# A minibinder on a DUF371 protein

The starting design is a 70-residue minibinder that lays its β-sheet against loops of a DUF371 domain-containing protein from Haloferacales.

Target: MSNRSAADTSSRTVTIRACGHENVSAKHSSTLEVTSDDWLTPAGDCILAVDADTTPTAFGNEFTAACADANATISMTIEAAGHSDTVTGAGHPNLTHTDTRSLVSRTSTYIDDRTLMINADKAAVDIDRELVDALKTGAAVTVTLTVEP

Starting binder: MEILRKIAEAMASFDPNEFARKLKERLKNPNVTVEKELKGVYVITYDDGDEKLRLAAKIEGKKVRVRELD

Structure prediction before any mutation:
């Protein structure tokens, strides 16, 4: 767990440091993404944060095992510049958390290696616009993932 | 995706303003659309009615950086 700190992590919590980007628009109607890539174009309208220091393959086996349960509740809280918002959805046995570049929250039930959670209650378009405006400044971002089995 | 990425990278040495036209010409696939988003930035869409894949391609000198959208 090379990217976890002892102060901020547990088997049910992952903390990710990232950055906003001037091209964050948060207009996508079904997904929300955080990426370790250092670039963002306007077409990437689900991406809220770049330069993430943690990706799915690094979440930790206990966290991933807890998420791989249809009864699990998964939450993602995005914080920047004094603003925050939380997305909540469900786990699923088919979640792998094996992608090395990005994590994606989905309002649908589609699962690939990037998928953090399904049946999420918010997509990028639903994220608080004051938070989105902060992300457009390139502010430092903290993303906190939690799972309740 | 890897084939689209390799073709896009092979064509990045050409004039960036010609990228979309040359990529569509090379692929000759009616299910592929290439649209310019910004200078040196393209969205490549494959859609055959059953599967849809969208890629962002950013041309940086001789390299093309590609990301799956959605």
């Amino acid at each position: 767990m090379s990217n976890r700190s002892a102060a901020d992590t547990s088997s049910r919590t992952v903390t990710i440091r990232a950055c906003g980007h001037e091209n964050v628009s948060a207009k996508h109607s079904s997904t929300l993404e955080v990426t370790s890539d250092d670039w963002l174009t306007p077409a990437g309208d689900c991406i809220l944060a770049v330069d993430a220091d943690t990706t799915p393959t690094a979440f930790g086996n206990e966290f991933t095992a807890a998420c791989a349960d249809a009864n699990a509740t998964i939450s993602m809280t995005i914080e920047a510049a004094g603003h925050s918002d939380t997305v909540t959805g469900a786990g699923h046995p088919n979640l792998t958390h094996t992608d090395t570049r990005s994590l994606v929250s989905r309002t649908s039930t589609y699962i690939d290696d990037r998928t953090l959670m399904i049946n999420a209650d918010k997509a990028a378009v639903d994220i608080d616009r004051e938070l989105v405006d902060a992300l457009k400044t390139g502010a430092a971002v903290t993303v906190t993932l939690t799972v309740e089995p | 995706m890897e084939i689209l990425r390799k073709i896009a990278e092979a064509m990045a040495s050409f004039d960036p303003n010609e990228f979309a036209r040359k990529l569509k010409e090379r692929l000759k696939n009616p299910n592929v659309t290439v649209e310019k988003e910004l200078k040196g930035v393209y969205v490549i869409t494959y859609d055959d009615g059953d599967e849809k894949l969208r890629l962002a391609a950013k041309i940086e000198g001789k390299k093309v950086r590609v990301r799956e959208l959605d």

The binder's third and fourth strands cover the target's Trp39, while its first two meet the target's Thr41, Pro42 and Ala43. Its fourth strand and tail also make backbone hydrogen bonds to the target's Arg101 and Arg106.

All structures and binding changes here are computed, not measured. Each candidate is built from the current lead, the best design so far, and compared with it.

## The sheet and tail

The binder's Glu37 hydrogen-bonds to the target's Thr41 and Ala43 and rests on Pro42, and binder Val66 makes the backbone bond to target Arg101. Are E37D and V66I predicted to strengthen or weaken binding?

They are predicted to weaken it, and the complex has no reliable pose. Aspartate may be too short to keep glutamate's bonds, though V66I could also contribute.

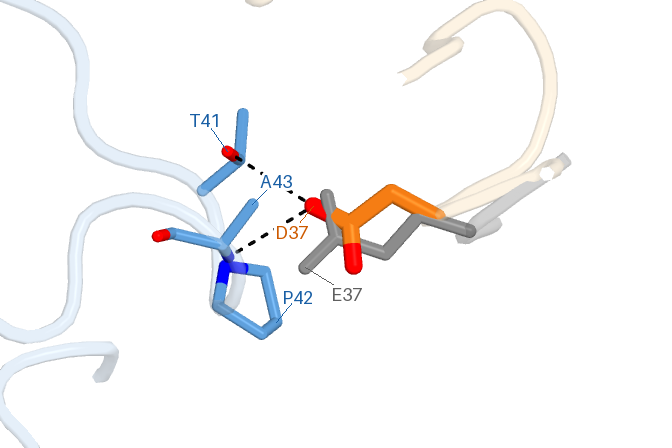
E37D near the target's Thr41, Pro42 and Ala43, with the old side chain gray, the new one orange and target residues blue. The close-ups each come from a single predicted structure, whose polar contacts are dashed; the discussion ignores those that don't recur across predictions.

Binder Arg65 and Arg67 both lie on the target's Trp39 and form salt bridges with its Asp38 and Asp37, respectively. What do R65W and R67E do to affinity?

They reduce predicted affinity, leaving the placement uncertain. Removing two positive charges and adding a negative one probably suits this acidic loop poorly.

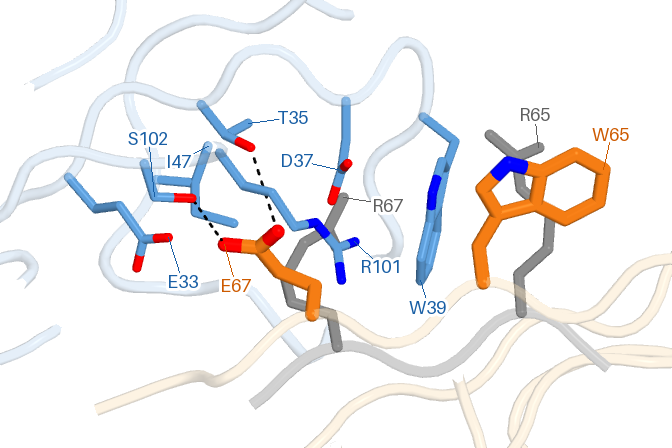
R67E and R65W with target residues including Asp37, Trp39 and Arg101.

Binder Leu38 leans on the target's Pro42, while binder Leu53 has no steady partner. Is binding enhanced by L38E with L53I?

No, predicted binding is essentially unaltered, and the lead stays. The new Glu38 only grazes that proline and Ile53 remains out of contact, suggesting that the leucine's packing matters little.

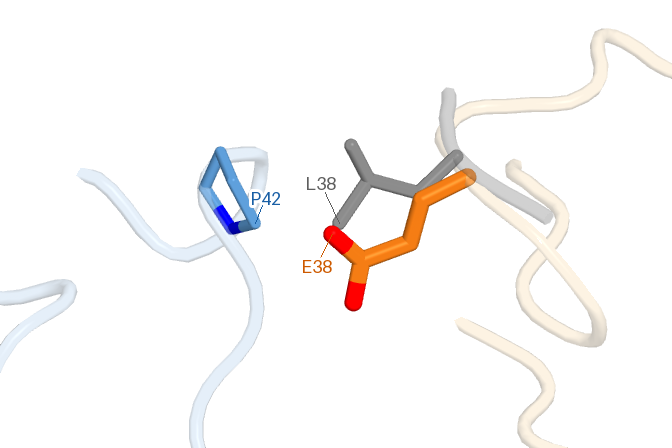
L38E beside the target's Pro42.

Besides its salt bridge, binder Arg67 bonds to the backbone of target Trp39 and touches target Ile47. Binder Asp70 hydrogen-bonds to the target's His28 and Arg106. What consequence do R67W and D70E have?

Predicted binding becomes much weaker, with no dependable pose. Tryptophan cannot supply arginine's charge, a plausible cause, although the longer acid at the tail may share the blame.

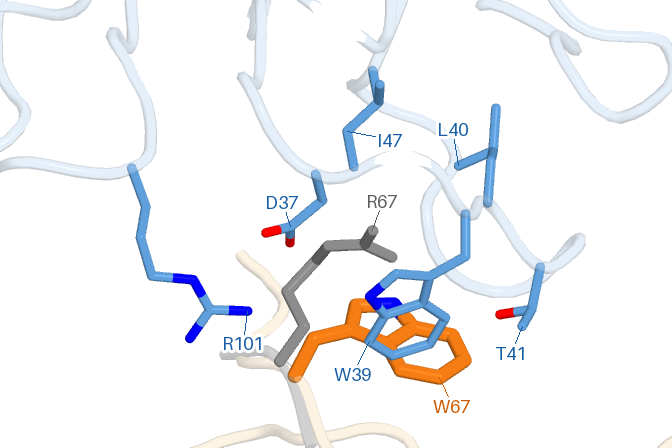
R67W, laid onto the earlier design's pose, with target residues including Asp37, Trp39 and Ile47.

Binder Lys58 and Arg65 both rest on the target's Trp39, the arginine also pairing with target Asp38. Do K58E and R65K make this a weaker binder?

Yes, weaker in the prediction, and its position is unresolved. Lysine preserves the charge at 65, so suspicion falls on the new acid at 58, near an already acidic loop.

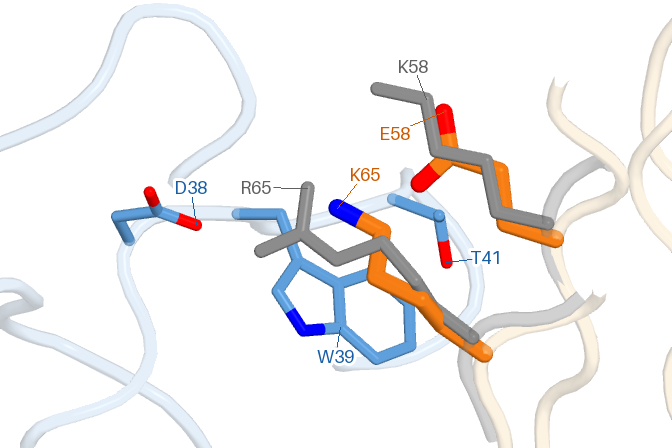
R65K and K58E near the target's Asp38, Trp39 and Thr41.

Binder Glu37 holds the target's Thr41 to Ala43 stretch, binder Arg67 pairs with target Asp37, and binder Leu69 sits on target Ala43. Do E37R, R67E and L69R disrupt association?

Yes, predicted association is severely disrupted, and no clear pose emerges. Two charges are reversed and a nonpolar contact becomes charged, so any of the three could be responsible.

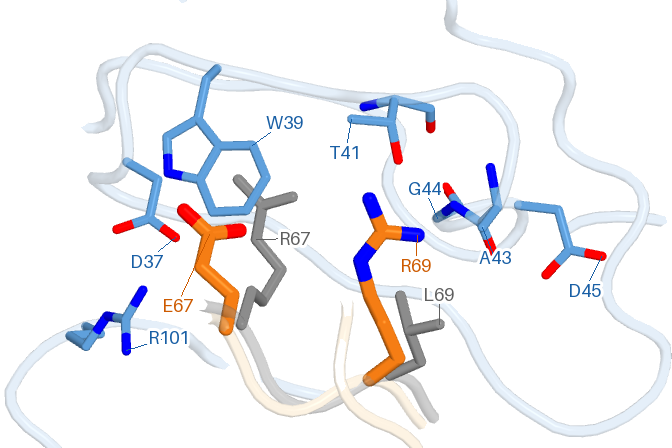
R67E and L69R, laid onto the earlier design's pose, with target residues including Asp37, Trp39 and Ala43.

Binder Arg54 brushes the target's Ala43, binder Leu69 rests on it, and binder Ala56 meets target Trp39. Are R54V, A56E and L69F predicted to strengthen or weaken binding?

The prediction is weaker binding, without a trustworthy pose. An acid against the tryptophan may be costly, or phenylalanine may crowd the tail.

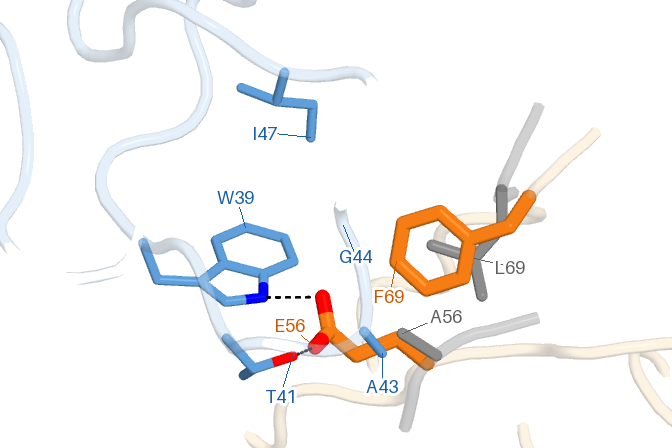
L69F and A56E with target residues including Trp39, Ala43 and Ile47.

## Around the target's Trp39 and Pro42

Binder Glu9, in the helix, has no lasting target contact, and binder Ala56 touches the target's Trp39. Please excuse the basic question, but what do E9R and A56V do to affinity?

They raise predicted affinity, and this candidate becomes the current lead. Val56 keeps the tryptophan contact and may fill the space better. Arg9 has no steady partner in this model, though its charge could suit the acidic target.

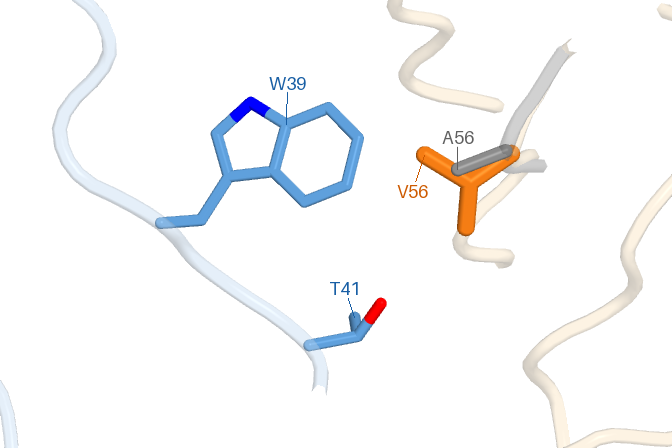
A56V beside the target's Trp39 and Thr41.

Binder Leu38 now only skims the target's Pro42, and Val56 lies against target Trp39. Is binding enhanced by L38Y with V56F?

No, predicted binding is greatly diminished, and the pose becomes unreliable. A ring at 56 may overfill a space that accommodates alanine or valine, though the tyrosine's effect is not isolated.

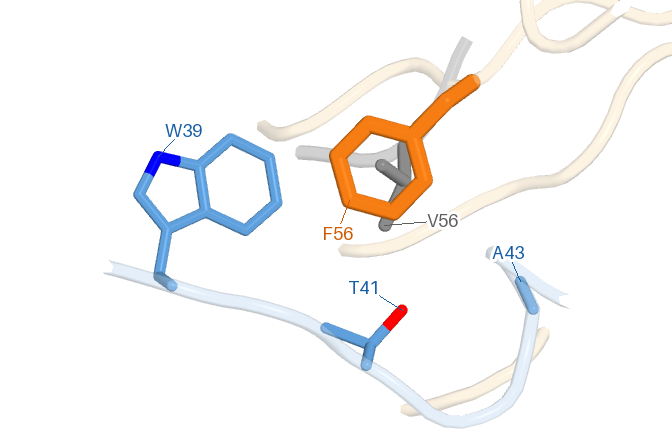
V56F near the target's Trp39, Thr41 and Ala43.

Binder Asn29 has no stable contact, and Leu38 has only its light touch on target Pro42. What consequence do N29G and L38S have?

Very little: predicted binding is about unchanged, and neither mutation is kept. Neither new residue holds onto the target, again suggesting that leucine at 38 is dispensable.

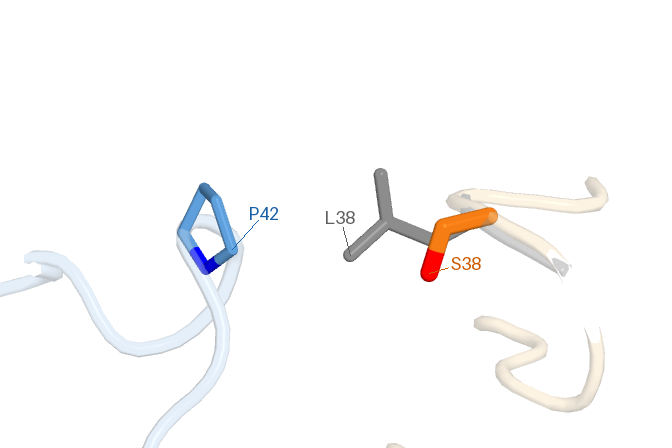
L38S near the target's Pro42.

Binder Val41 rests on the target's Thr41, while binder Arg65 engages target Asp38 and Trp39. Do V41Y and R65H make a weaker binder?

Yes, the prediction is weaker. Tyr41 reaches the target's Trp39 as well as Thr41, and binder Arg54 gains a salt bridge to target Asp45. But His65 loses both partners and binder Glu37 slips off target Pro42, losses that appear to outweigh the gains.

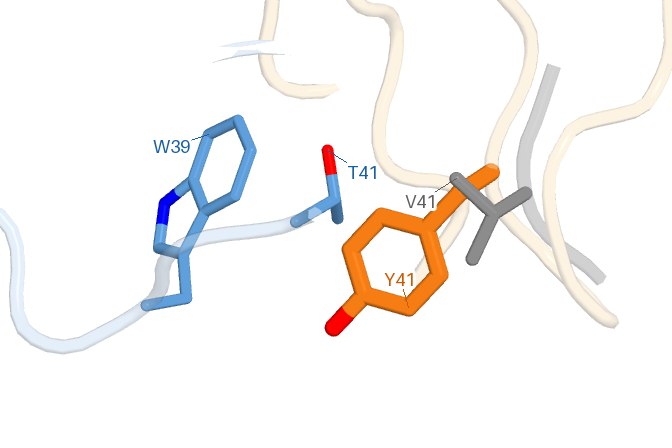
V41Y beside the target's Trp39 and Thr41.

Binder Glu68 makes marginal contact with the target's Arg114, and binder Leu69 covers target Ala43. Do E68K and L69W disrupt association?

Yes, predicted association suffers badly, and the binder has no settled placement. Lysine could repel that arginine, and tryptophan may be too bulky for leucine's place.

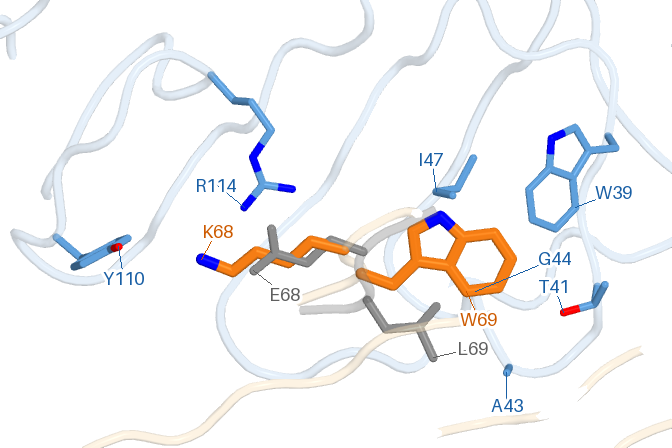
L69W and E68K with target residues including Trp39, Ala43 and Arg114.

Binder Val34 has no regular contact with the target, and binder Arg65 still engages target Asp38 and Trp39. Are V34A and R65K predicted to strengthen or weaken binding?

They are predicted to strengthen it, and both pass into the current lead. Lys65 retains both contacts, while Ala34 makes none. Binder Ala8 gains a backbone bond to target Arg101, and binder Met11 settles against the same residue, perhaps through a small shift in fit. Neither mutation can take sole credit, but the result supports blaming K58E for the earlier loss alongside R65K.

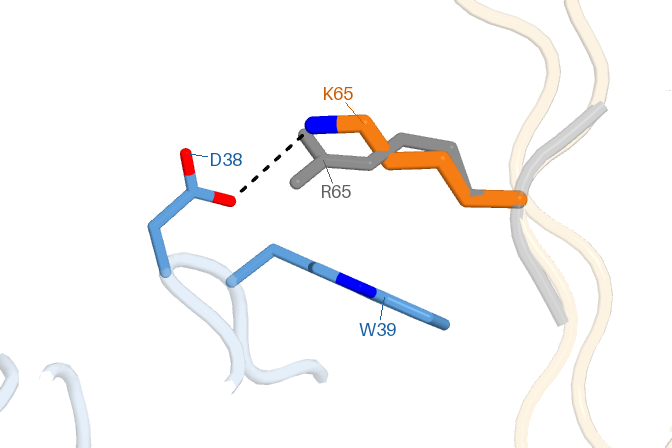
R65K beside the target's Asp38 and Trp39.

## Around the target's Arg101 and Arg114

Binder Met11 lies against the target's Arg101, whereas binder Glu2 and Phe14 have no consistent partners. What do E2R, M11Q and F14Y do to affinity?

They raise predicted affinity, and the current lead takes all three. Gln11 only grazes that arginine, and Arg2 and Tyr14 make no steady contact, so local contacts do not explain the gain. Farther off, binder Glu68 forms a salt bridge with target Arg114, while binder Asp70 gains a hydrogen bond to target His28 and loses a salt bridge to target Arg106. This rearrangement may help.

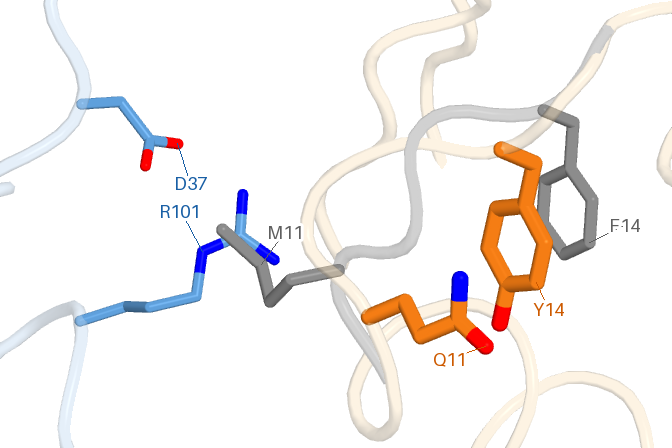
M11Q and F14Y with the target's Asp37 and Arg101.

Binder Ala8 lightly touches the target's Arg101, binder Ala12 packs against it, and binder Val43 skims target Ala43. Is binding enhanced by A8E, A12E and V43M?

No, predicted binding is sharply diminished. Both glutamates form salt bridges with that arginine, and Met43 remains a marginal contact, so the contacts offer no explanation. Possibly the added negative charge suits the wider acidic surface poorly.

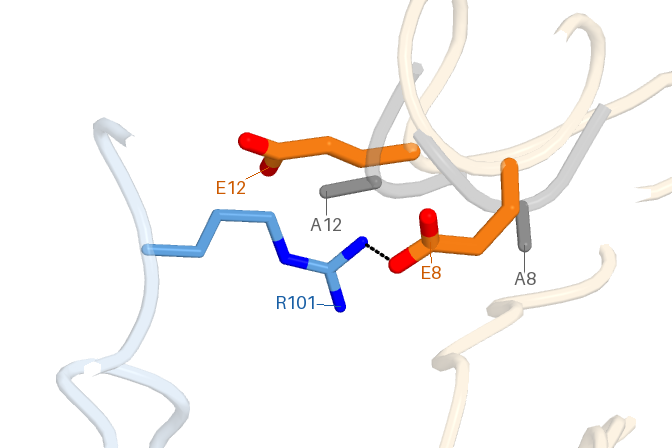
A8E and A12E beside the target's Arg101.

Binder Ala8 has that same faint contact with target Arg101, and binder Asn31 has no steady one. What consequence do A8V and N31K have?

Predicted binding becomes weaker. Val8 makes a backbone bond to the arginine and Lys31 finds no partner, which leaves the loss unexplained. Position 8 may prefer a small residue.

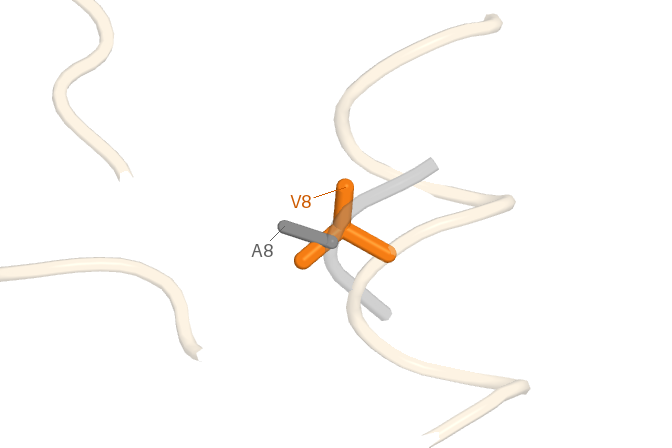
A8V, with no target residue close enough to be drawn.

Binder Val66 bonds through its backbone to target Arg101. Binder Glu68 holds target Arg114 by a salt bridge, packing and a backbone bond, despite lying near target Asp112. Do V66F and E68M make a weaker binder?

Yes, far weaker in the prediction. Phe66 keeps its backbone bond, but Met68 scarcely reaches the target's Arg114. Binder Arg9 also loses the salt bridge it has in the current lead with target Asp112. New contacts elsewhere, including binder Arg54 with target Asp45, seem not to compensate. The missing acid at 68 is a likely cause, though the bulky Phe66 may contribute.

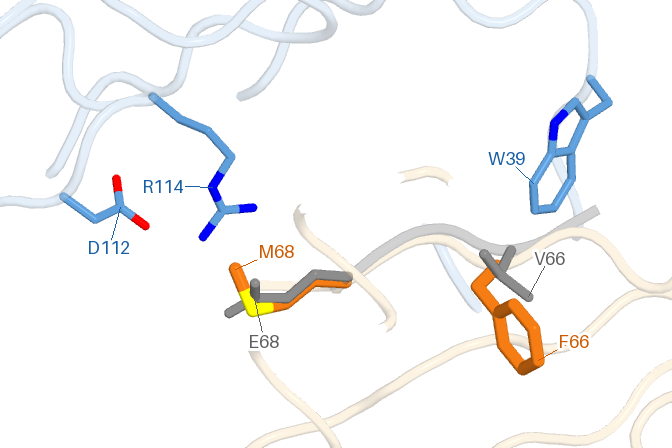
E68M and V66F with the target's Trp39, Asp112 and Arg114.

## What this target asks of a binder

The best design carries E2R, E9R, M11Q, F14Y, V34A, A56V and R65K. It is predicted to bind far better than the start, with a confidently modelled interface.

Final binder: MRILRKIARAQASYDPNEFARKLKERLKNPNVTAEKELKGVYVITYDDGDEKLRLVAKIEGKKVKVRELD

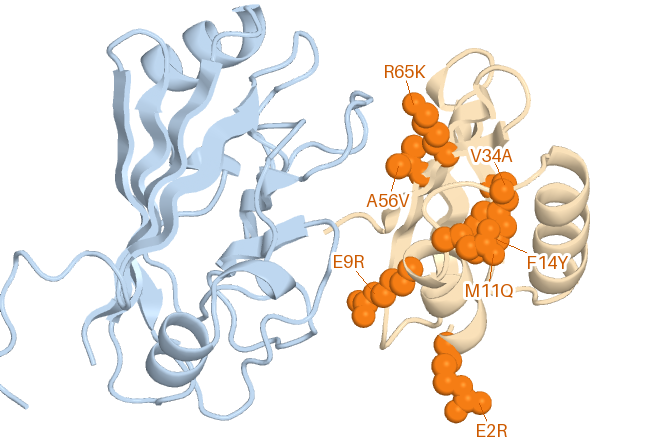
The whole final complex, with the target pale blue, the binder pale orange and side chains that differ from the start as orange spheres.

The predictions favor surrounding the target's Trp39 with a compact nonpolar residue, binder Val56, and the long, positive side chains of binder Lys58, Lys65 and Arg67. The last two also pair with the target's Asp38 and Asp37. Binder Glu37, Val41 and Leu69 cover the target's Thr41 to Ala43 stretch with hydrogen bonds and modestly sized nonpolar groups.

Along the sheet's edge and the tail, the predictions favor keeping the backbone bonds from binder positions 66, 68 and 70 to the target's arginines. An acid at binder position 68 complements target Arg114, binder Asp70 meets target His28, and binder Arg9 pairs with target Asp112. Binder position 38 tolerates glutamate or serine.

The predictions argue against aromatic rings at binder positions 56, 66 and 69, losing the positive charge at 58, 65 or 67, replacing the glutamates at 37 or 68, and enlarging the alanines at 8 and 12, even to gain salt bridges. Since every candidate combines mutations, these preferences for individual positions remain inferences.